Nanobody design against the bacterial rRNA methyltransferase RsmD: a helix-and-loop site beside a proline

The most distinctive residue of this site is a proline in a loop of the target, a rigid, greasy patch that the starting nanobody met with three aromatic side chains. The target is RsmD, the bacterial enzyme that methylates guanine 966 of 16S rRNA; the sequence below may be only one domain of it. Structures and outcomes here are all computed, not measured: they are predictions of binding that rest on a model's score for the interface. Whether any of these designs binds in reality is unknown.

Target sequence: MRITSGQYRGRVLEGPKSDKVRPTSDKVRQAIFNILNHGAKPLDGASVLDLFCGTGGLGIEALSNGASAVHFVDMDTSLIRKNIDKLGIGDEAQVTRKDVLKFHTPKTYDFIFMDPPYHMELAHKTLEHLQSLGVMKPDSLLIVETEKEAKLPPSFKIIQEKIYGDIKVSFLEQDQ

Starting nanobody sequence: EVQLVESGGGLVQAGGSLRLSCVASGILLERGPVAWYRQPPGNERDWVATIYRTILKYADSVKGRFTVSRDNAKNTLYLQMNSLEPEDTATYYCWDSSYQIWGQGTLVTVSS

In silico complex, binder last:
């Protein structure tokens, strides 16, 4: 698993040791960040929340492209901690070991990534949870990975959706 | 001026009850998520409870003992605290997500 762009391009991340965990592929992550880097909302200097962070691939790619800080949240933080150490990014990273559905913070973020396991039920629950958290600014961009058939709750404004094989990446803002 | 003011803190014995109030001015609490946080002595602020529309959420440590509610006519957030334990000793803060503001806090001390 390899960082595809920016300051850390070519750096190798520690990945899961079994096939039971399916991280975002390098190709999909590259496509996401091509969209973000050509979008209206700048990554440079941005604050980022990476929910269900796993290896931290999405949040680390954001740092590589100029984000100033990333908050990583997962039930298992062993891989993200190894990758933070390997890259020497401890000053830019905050790690919280917690069930995302029980995570609370008074902070807001410019970009929020989420790649939940079991895509459909957990993605829907997480989106509902985010509405009660207050972590999104009016212009915050939420990037959600699901299976391609997933239905998202209507309470978010869909900016765009892209299909990559069996997965769908949805770019969302708060509805309002 | 936008302001949150907590009240109702004090000294209470373990097993007792206390009700905290947070009165808002300059904003409407019903417009977004509002929450109670607490800061135990020498520790960071911890989330306690949130209310947003009909959604109520509680930290595991207070679930079943604390109840958050809101009176929209009075623009006031409440925290009913029952079966208090010494570990509940903290300064309690009201937080509004829409304006990203805190109250000044109200101290709760639970004695054994």
């Amino acid at each position: 698993m390899r960082i595809t762009s920016g300051q850390y391009r070519g750096r190798v991340l520690e990945g899961p040791k079994s096939d039971k965990v399916r991280p975002t592929s390098d190709k999909v992550r590259q496509a996401i960040f091509n969209i973000l880097n050509h979008g209206a909302k700048p990554l440079d200097g941005a604050s980022v929340l990476d929910l269900f962070c796993g290896t931290g691939g999405l949040g680390i790619e954001a740092l590589s492209n100029g984000a100033s800080a990333v908050h990583f949240v997962d039930m298992d933080t062993s891989l993200i901690r190894k990758n933070i150490d390997k890259l020497g990014i401890g000053d830019e990273a905050q790690v919280t070991r917690k069930d995302v559905l029980k995570f609370h913070t008074p902070k807001t973020y410019d970009f929020i990534f989420m790649d939940p396991p079991y895509h459909m039920e957990l993605a829907h629950k997480t989106l509902e949870h985010l509405q009660s958290l207050g972590v999104m600014k009016p212009d915050s961009l939420l990037i959600v990975e699901t299976e391609k058939e997933a239905k998202l709750p209507p309470s978010f404004k869909i900016i765009q959706e892209k299909i990559y094989g069996d997965i769908k990446v949805s770019f969302l803002e708060q509805d309002q | 001026e936008v302001q949150l003011v907590e009240s109702g803190g004090g000294l209470v014995q373990a097993g007792g009850s206390l009700r905290l109030s947070c009165v808002a001015s300059g904003i409407l609490l019903e417009r977004g998520p509002v929450a109670w946080y607490r800061q135990p002595p020498g520790n960071e602020r911890d989330w306690v409870a949130t209310i947003y529309r009909t959604i109520l959420k509680y930290a595991d440590s207070v679930k079943g003992r604390f109840t958050v509610s809101r009176d929209n006519a009075k623009n006031t957030l409440y925290l009913q605290m029952n079966s208090l334990e010494p570990e509940d000793t903290a300064t309690y803060y009201c937080w509004d997500s829409s304006y990203q503001i805190w109250g000044q806090g109200t101290l709760v001390t639970v004695s054994s």

Residues are numbered sequentially along each chain as shown, not by an antibody scheme. The proline is the target's Pro106. Around it lie loop residues His104, Thr105, Lys107, Thr108 and Gly134, and helix residues Lys102, Glu128, His129, Gln131, Ser132 and Leu133.

In the starting model, the nanobody's Tyr37, Trp95 and Trp102 packed against the target's Pro106, and its Trp47 against His104. In CDR1, Pro33 sat on the target's Ser132. In CDR2, Tyr52 covered Gln131 and Ser132, while Lys57 hydrogen-bonded to His129 and Ser132. Framework Asp60 formed a salt bridge with the target's Lys102. In CDR3, Ser97 rested on Gly134 and Gln100 on Thr108. Each step below changed the running best, which at the outset was this design.

Step 1 was I55R, in CDR2. Ile55 had no steady contact with the target, so the substitution put a long, positively charged side chain where a greasy one had been idle. The variant was expected to be a much weaker binder, and the running best stayed as it was. The model could no longer place the nanobody with confidence. Since Ile55 had no contact to lose, the contacts do not explain the size of the drop.

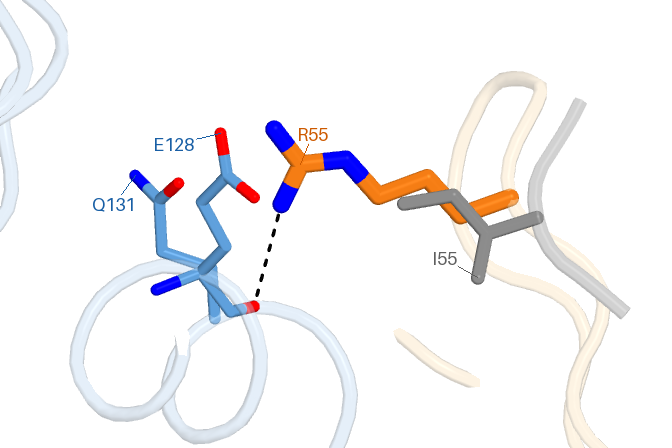
Close-up of I55R near the target's Glu128 and Gln131, with the old side chain in gray, the new one in orange and the target's residues in blue. These views use one predicted model apiece and draw its polar contacts as dashes; the description keeps to bonds found in a majority of the models.

Step 2 paired Y52L in CDR2 with Q100T in CDR3. Tyr52 had covered the target's Gln131 and Ser132; Gln100 had packed on Thr108. By the score the pair was far inferior, and it was not carried forward. No reliable placement emerged, so there are no new contacts to read. Leucine lacks tyrosine's aromatic ring and hydroxyl, and threonine is shorter than glutamine; either loss may have mattered, and the step cannot separate them.

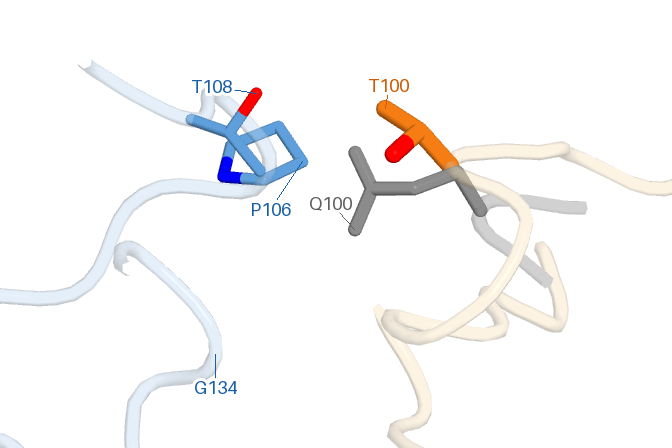
Close-up of Q100T with the target's Pro106, Thr108 and Gly134.

Step 3 returned to Tyr52 with Y52R and added S97D in CDR3, where Ser97 had packed on the target's Gly134. This variant came out far behind in the prediction, leaving the running best unchanged. Its binding pose was again unresolved. Arginine gives up the aromatic face that had lain over Gln131 and Ser132, a plausible part of the loss, though the new charge at position 97 could equally be to blame.

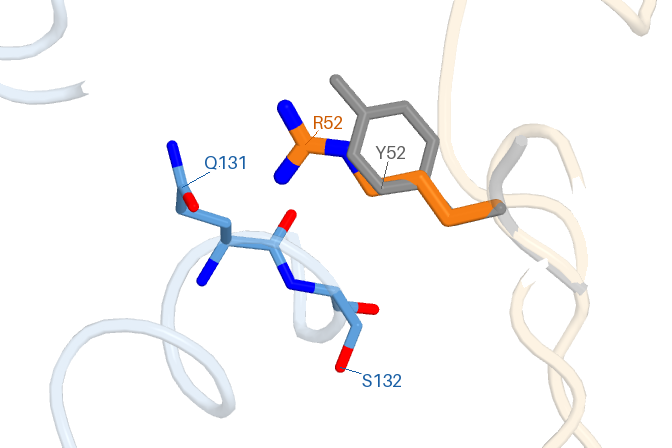
Close-up of Y52R, laid onto the earlier design's pose, with the target's Gln131 and Ser132.

Step 4 was the single substitution K57L in CDR2. Lys57 had hydrogen-bonded to the target's His129 and Ser132. A much weaker binder was expected, and the substitution was dropped. The model did not settle on a pose. Here the likely reason is simple: leucine's side chain cannot form hydrogen bonds, so both of lysine's were forfeited.

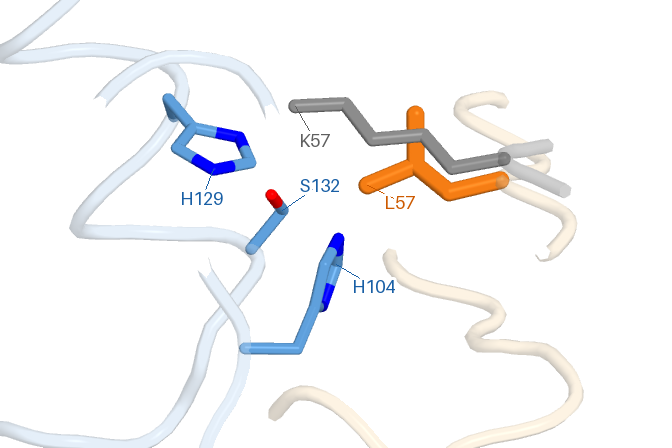
Close-up of K57L with the target's His104, His129 and Ser132.

Step 5 combined P33T in CDR1 with K57D in CDR2. Pro33 had packed on the target's Ser132, and Lys57 still held its bonds to His129 and Ser132. The pair came out ahead in the prediction, and both substitutions were carried forward. Thr33 now hydrogen-bonded to the backbone of Ser132 and packed on Ser132 and Leu133, while Asp57 exchanged lysine's partners for a hydrogen bond to His104. Threonine's hydroxyl probably helped, since proline's side chain has nothing comparable, but the gain belongs to the pair as tested.

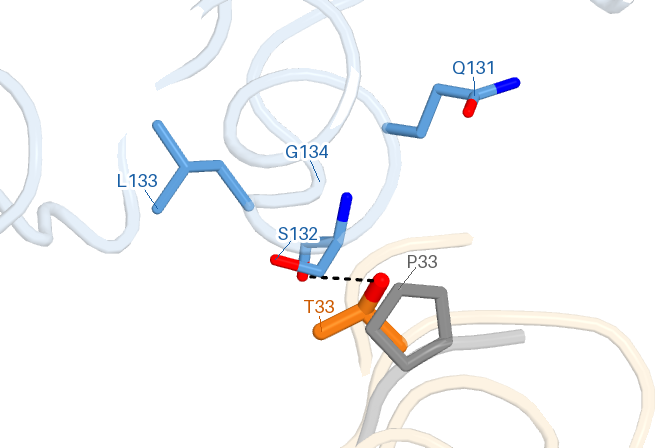
Close-up of P33T with the target's Gln131, Ser132, Leu133 and Gly134.

Step 6 put I55R together with S97H on this new running best. Ile55 still had no steady contact, and Ser97 only grazed the target's Gly134. The combination was far inferior by the score, so Ile55 and Ser97 remained. Neither new side chain could be placed with confidence. With so little contact at stake beforehand, the interface offers no clear explanation, and the step does not show which substitution did the harm.

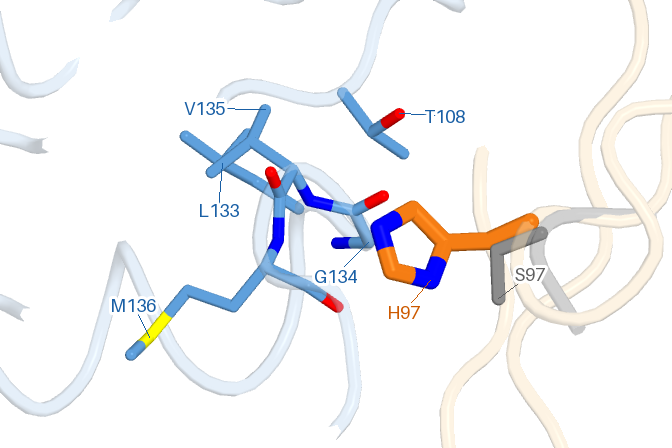
Close-up of S97H, laid onto the earlier design's pose, with the target's Thr108, Leu133, Gly134, Val135 and Met136.

Step 7 tried two conservative changes in CDR2, T50V and I55L. Thr50 made only light contact with the target's His104 and Ser132; Ile55 made none that held. Even so, the variant was predicted to bind far more weakly, and neither change was kept. The modelled pose was lost. Valine is close to threonine in size but lacks its hydroxyl, which may have counted beside two polar neighbors, yet such slight contacts do not account for so large a fall.

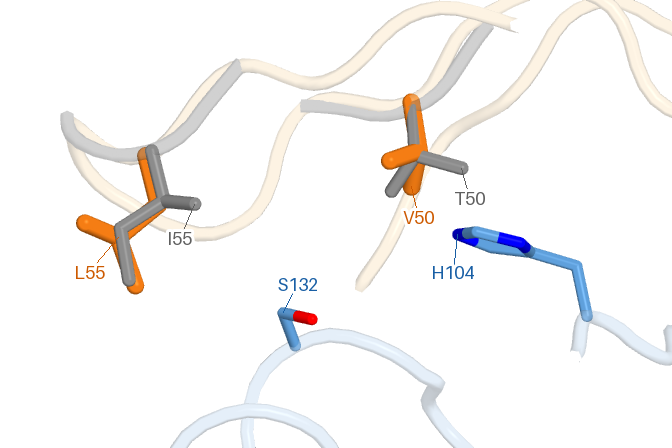
Close-up of T50V and I55L with the target's His104 and Ser132.

Step 8 joined D57R in CDR2 to S97G in CDR3. Asp57 had its hydrogen bond to the target's His104, and Ser97 its light touch on Gly134. Far behind in the prediction, the pair was set aside. No dependable arrangement was found. Arginine is much larger than aspartate and opposite in charge, so it probably could not stand in for it at His104; glycine, with no side chain, may have added to the loss.

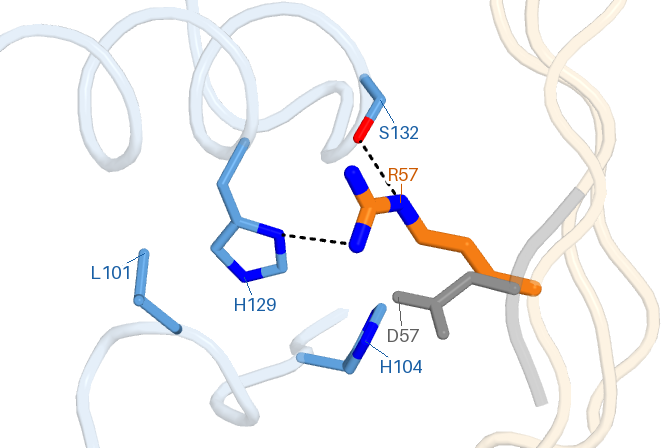
Close-up of D57R with the target's Leu101, His104, His129 and Ser132.

Step 9 made three substitutions: T54D/I55R in CDR2 and W95F in CDR3. Thr54 and Ile55 had no steady contact, while Trp95 packed on the target's Pro106. The triple was superior by the score and became the running best. Asp54 still touched nothing steadily, Arg55 lightly met Glu128 and Ser132, and Phe95 kept its packing on Pro106. The unchanged Gln100 gained a hydrogen bond to the backbone of Pro106. Phenylalanine's smaller ring may have made room for that bond, but the three changes were not tested apart. I55R had fared badly in two other settings, so its value appears to depend on context.

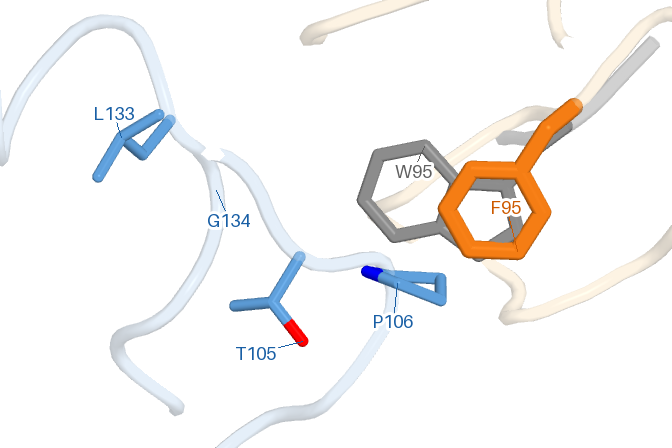
Close-up of W95F with the target's Thr105, Pro106, Leu133 and Gly134.

Step 10 trimmed two arginines in CDR2 with R53A/R55N. Arg53 had no steady contact; Arg55 had its light contact with the target's Glu128 and Ser132. The result was expected to be a weaker binder, and both arginines stayed. Neither Ala53 nor Asn55 made a steady contact. Asparagine is shorter than arginine and uncharged, so the loss of reach and of attraction toward Glu128 is a reasonable inference, although R53A came along with it.

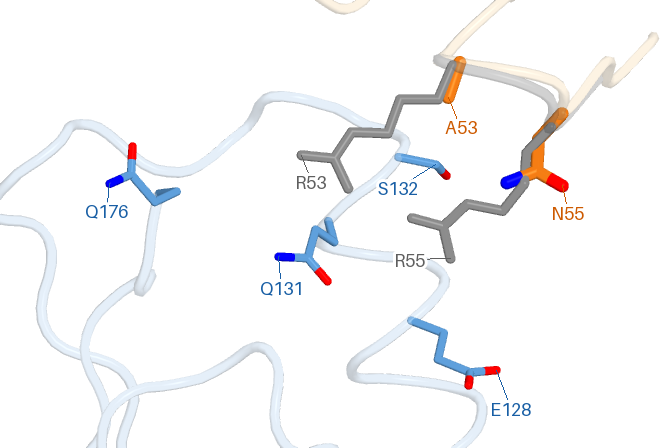
Close-up of R55N and R53A with the target's Glu128, Gln131, Ser132 and Gln176.

Step 11 was D54T/D57Q/F95W, which restored the starting residues at 54 and 95 and tried an uncharged side chain at 57. Asp54 had no steady contact, Asp57 bonded to the target's His104, and Phe95 packed on Pro106. Inferior by the score, the triple was not adopted. Gln57 in fact hydrogen-bonded to both His104 and Ser132, and Trp95 still packed on Pro106, but Gln100 lost its bond to the Pro106 backbone. The bulkier tryptophan may have cost that bond; an extra contact at position 57 did not make up the difference.

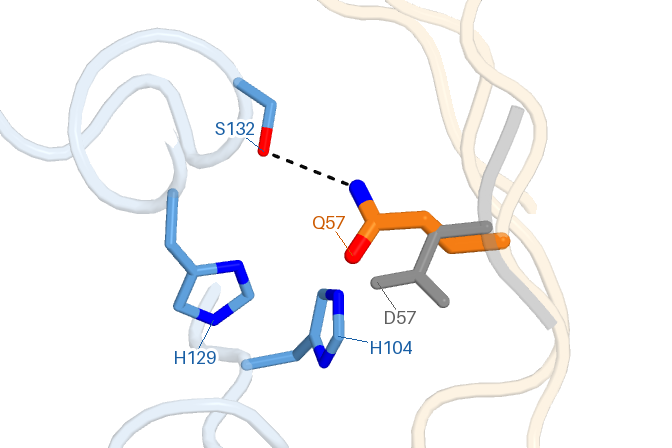
Close-up of D57Q with the target's His104, His129 and Ser132.

Step 12 combined T33P in CDR1 with F95W/S98Q in CDR3. Thr33 hydrogen-bonded to the backbone of the target's Ser132, Phe95 packed on Pro106, and Ser98 had no steady contact. The score placed this variant far behind, and the running best held. Pro33 packed on Ser132 and Leu133 but without the hydrogen bond, Trp95 again packed on Pro106 while Gln100's bond to that residue's backbone disappeared, and Gln98 found no steady partner. Two lost hydrogen bonds fit the direction of the result, though no single substitution can be held responsible.

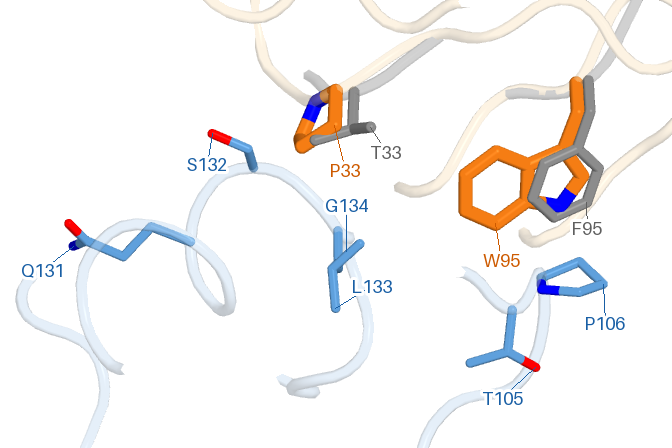
Close-up of T33P and F95W with the target's Thr105, Pro106, Gln131, Ser132, Leu133 and Gly134.

Step 13 paired D57N in CDR2 with F95L in CDR3. Asp57 was bonded to the target's His104, and Phe95 was packed on Pro106. A much weaker binder was predicted, so both original residues were retained. Asn57 merely skimmed His104 and Ser132, while Leu95 still packed on Pro106. Asparagine lacks aspartate's negative charge and leucine lacks an aromatic ring; either could have contributed.

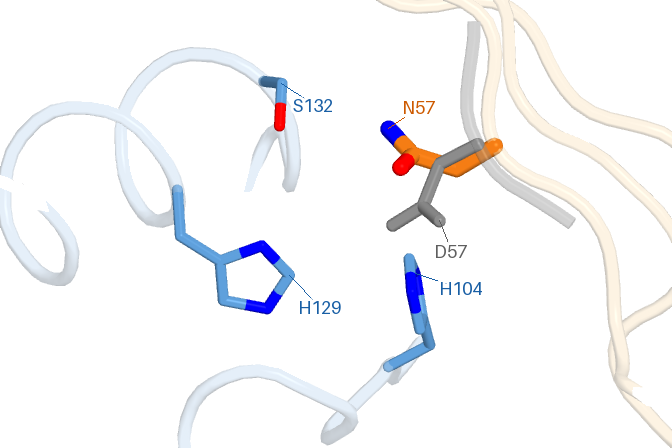
Close-up of D57N with the target's His104, His129 and Ser132.

Step 14 was R53Y/R55N/F95P. Arg53 had no steady contact, Arg55 lightly met the target's Glu128 and Ser132, and Phe95 packed on Pro106. In the prediction this triple came out far behind and was discarded. The model gave no trustworthy pose. Proline has no aromatic ring to lay against Pro106, and asparagine is shorter than arginine, so two useful features went at once, with their shares unknown.

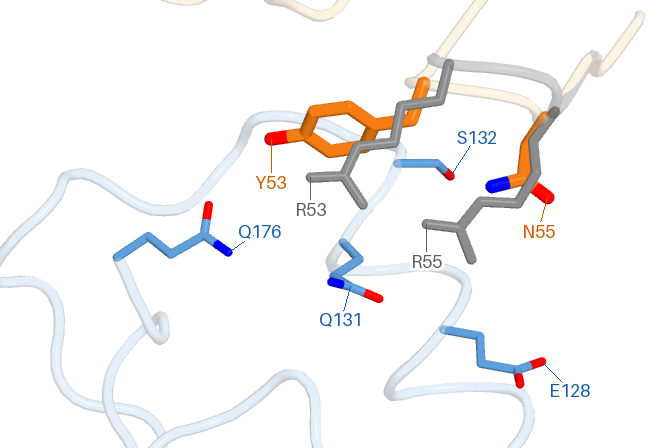
Close-up of R55N and R53Y, laid onto the earlier design's pose, with the target's Glu128, Gln131, Ser132 and Gln176.

Step 15 was S97H alone. In the running best, Ser97 hydrogen-bonded to the backbone of the target's Gly134. The variant was expected to be a stronger binder, and His97 was carried forward. It kept the hydrogen bond to Gly134's backbone and also packed on Gly134 and Pro106. Histidine is both polar and aromatic, which probably let it do the two jobs together. Because nothing else changed, the predicted gain can be assigned to this substitution, in this background; beside I55R in step 6, the same change had not helped.

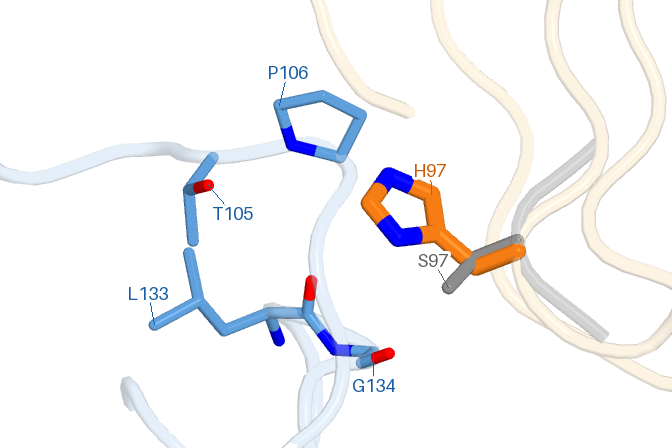
Close-up of S97H with the target's Thr105, Pro106, Leu133 and Gly134.

Step 16 joined T33Q in CDR1 to R55E in CDR2. Thr33 packed on the target's Ser132 and bonded to its backbone; Arg55, now better engaged, hydrogen-bonded to the backbone of Glu128 and to Gln131. By the score the pair was far inferior, and neither change was kept. No confident placement came back. Glutamate near the target's Glu128 sets like charges close together, a probable penalty, while glutamine is larger than the threonine it replaced.

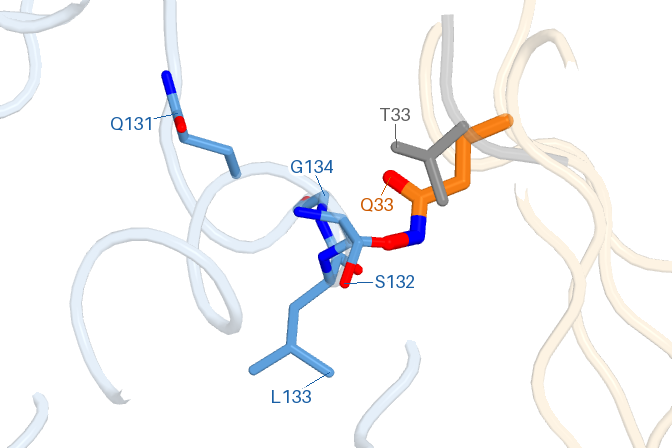
Close-up of T33Q with the target's Gln131, Ser132, Leu133 and Gly134.

Step 17 tested D57E in CDR2 with H97L in CDR3. Asp57 held its hydrogen bond to the target's His104; His97 packed on Pro106 and Gly134 and bonded to the latter's backbone. The variant was predicted to be a much weaker binder, and the running best stood. Its pose could not be resolved. Leucine cannot replace histidine's hydrogen bond, and glutamate, though it keeps the charge, is longer than aspartate; the two effects remain entangled.

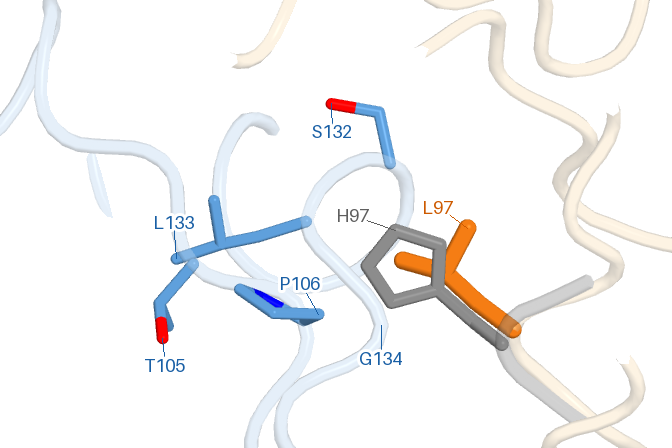
Close-up of H97L with the target's Thr105, Pro106, Ser132, Leu133 and Gly134.

The overall best was therefore the design from step 15, which carries P33T/T54D/I55R/K57D/W95F/S97H relative to the start. It was predicted to be a far stronger binder than the starting design, with a confidently modelled interface.

Final nanobody sequence: EVQLVESGGGLVQAGGSLRLSCVASGILLERGTVAWYRQPPGNERDWVATIYRDRLDYADSVKGRFTVSRDNAKNTLYLQMNSLEPEDTATYYCFDHSYQIWGQGTLVTVSS

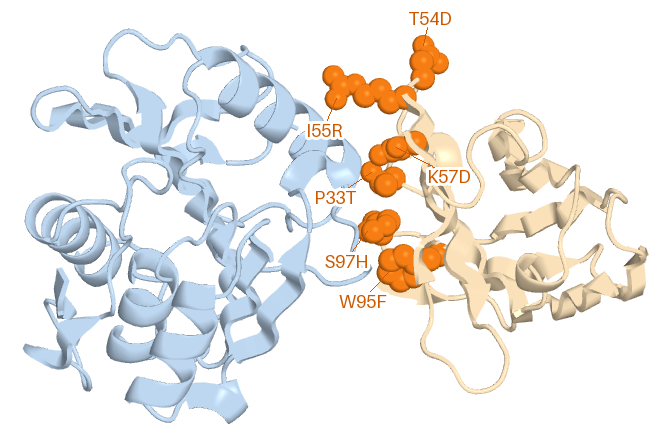
The whole final complex, with the target in pale blue, the nanobody in pale orange and the side chains that differ from the start as orange spheres.

What this target wants, as far as the predictions go, is an aromatic cluster on Pro106 with well-chosen polar contacts around it. Nanobody residues Tyr37, Trp102 and Phe95 supply the cluster, and Trp47 packs on the target's His104. At position 95 the predictions favor phenylalanine: tryptophan also packed on Pro106, but both returns to it lost Gln100's bond to that residue's backbone, and leucine and proline appeared only in combinations that fell far behind.

Position 97 favors a side chain that is polar and able to pack, and histidine has the clearest support. Aspartate, glycine and leucine there all sat in failed pairs. Position 33 favors a small side chain that can hydrogen-bond to the backbone of the target's Ser132, as threonine does. Position 57 favors aspartate, short and negatively charged, facing His104; leucine failed alone in place of the original lysine, and arginine, glutamine, asparagine and glutamate each lost ground alongside other changes.

Position 55 suits arginine, which reaches Glu128 and Gln131, but only in the later background; a negative charge there is best avoided. Tyr52 is worth keeping over Gln131 and Ser132, since both variants that replaced it failed, each with a second change. Gln100 also merits keeping, though its one replacement was tested only beside Y52L. Asp60, paired with the target's Lys102, was never varied, nor were Tyr37, Trp47 and Trp102, so their importance is inferred from contacts alone. Small substitutions at quiet positions also deserve caution: several cost far more in the prediction than their contacts would suggest.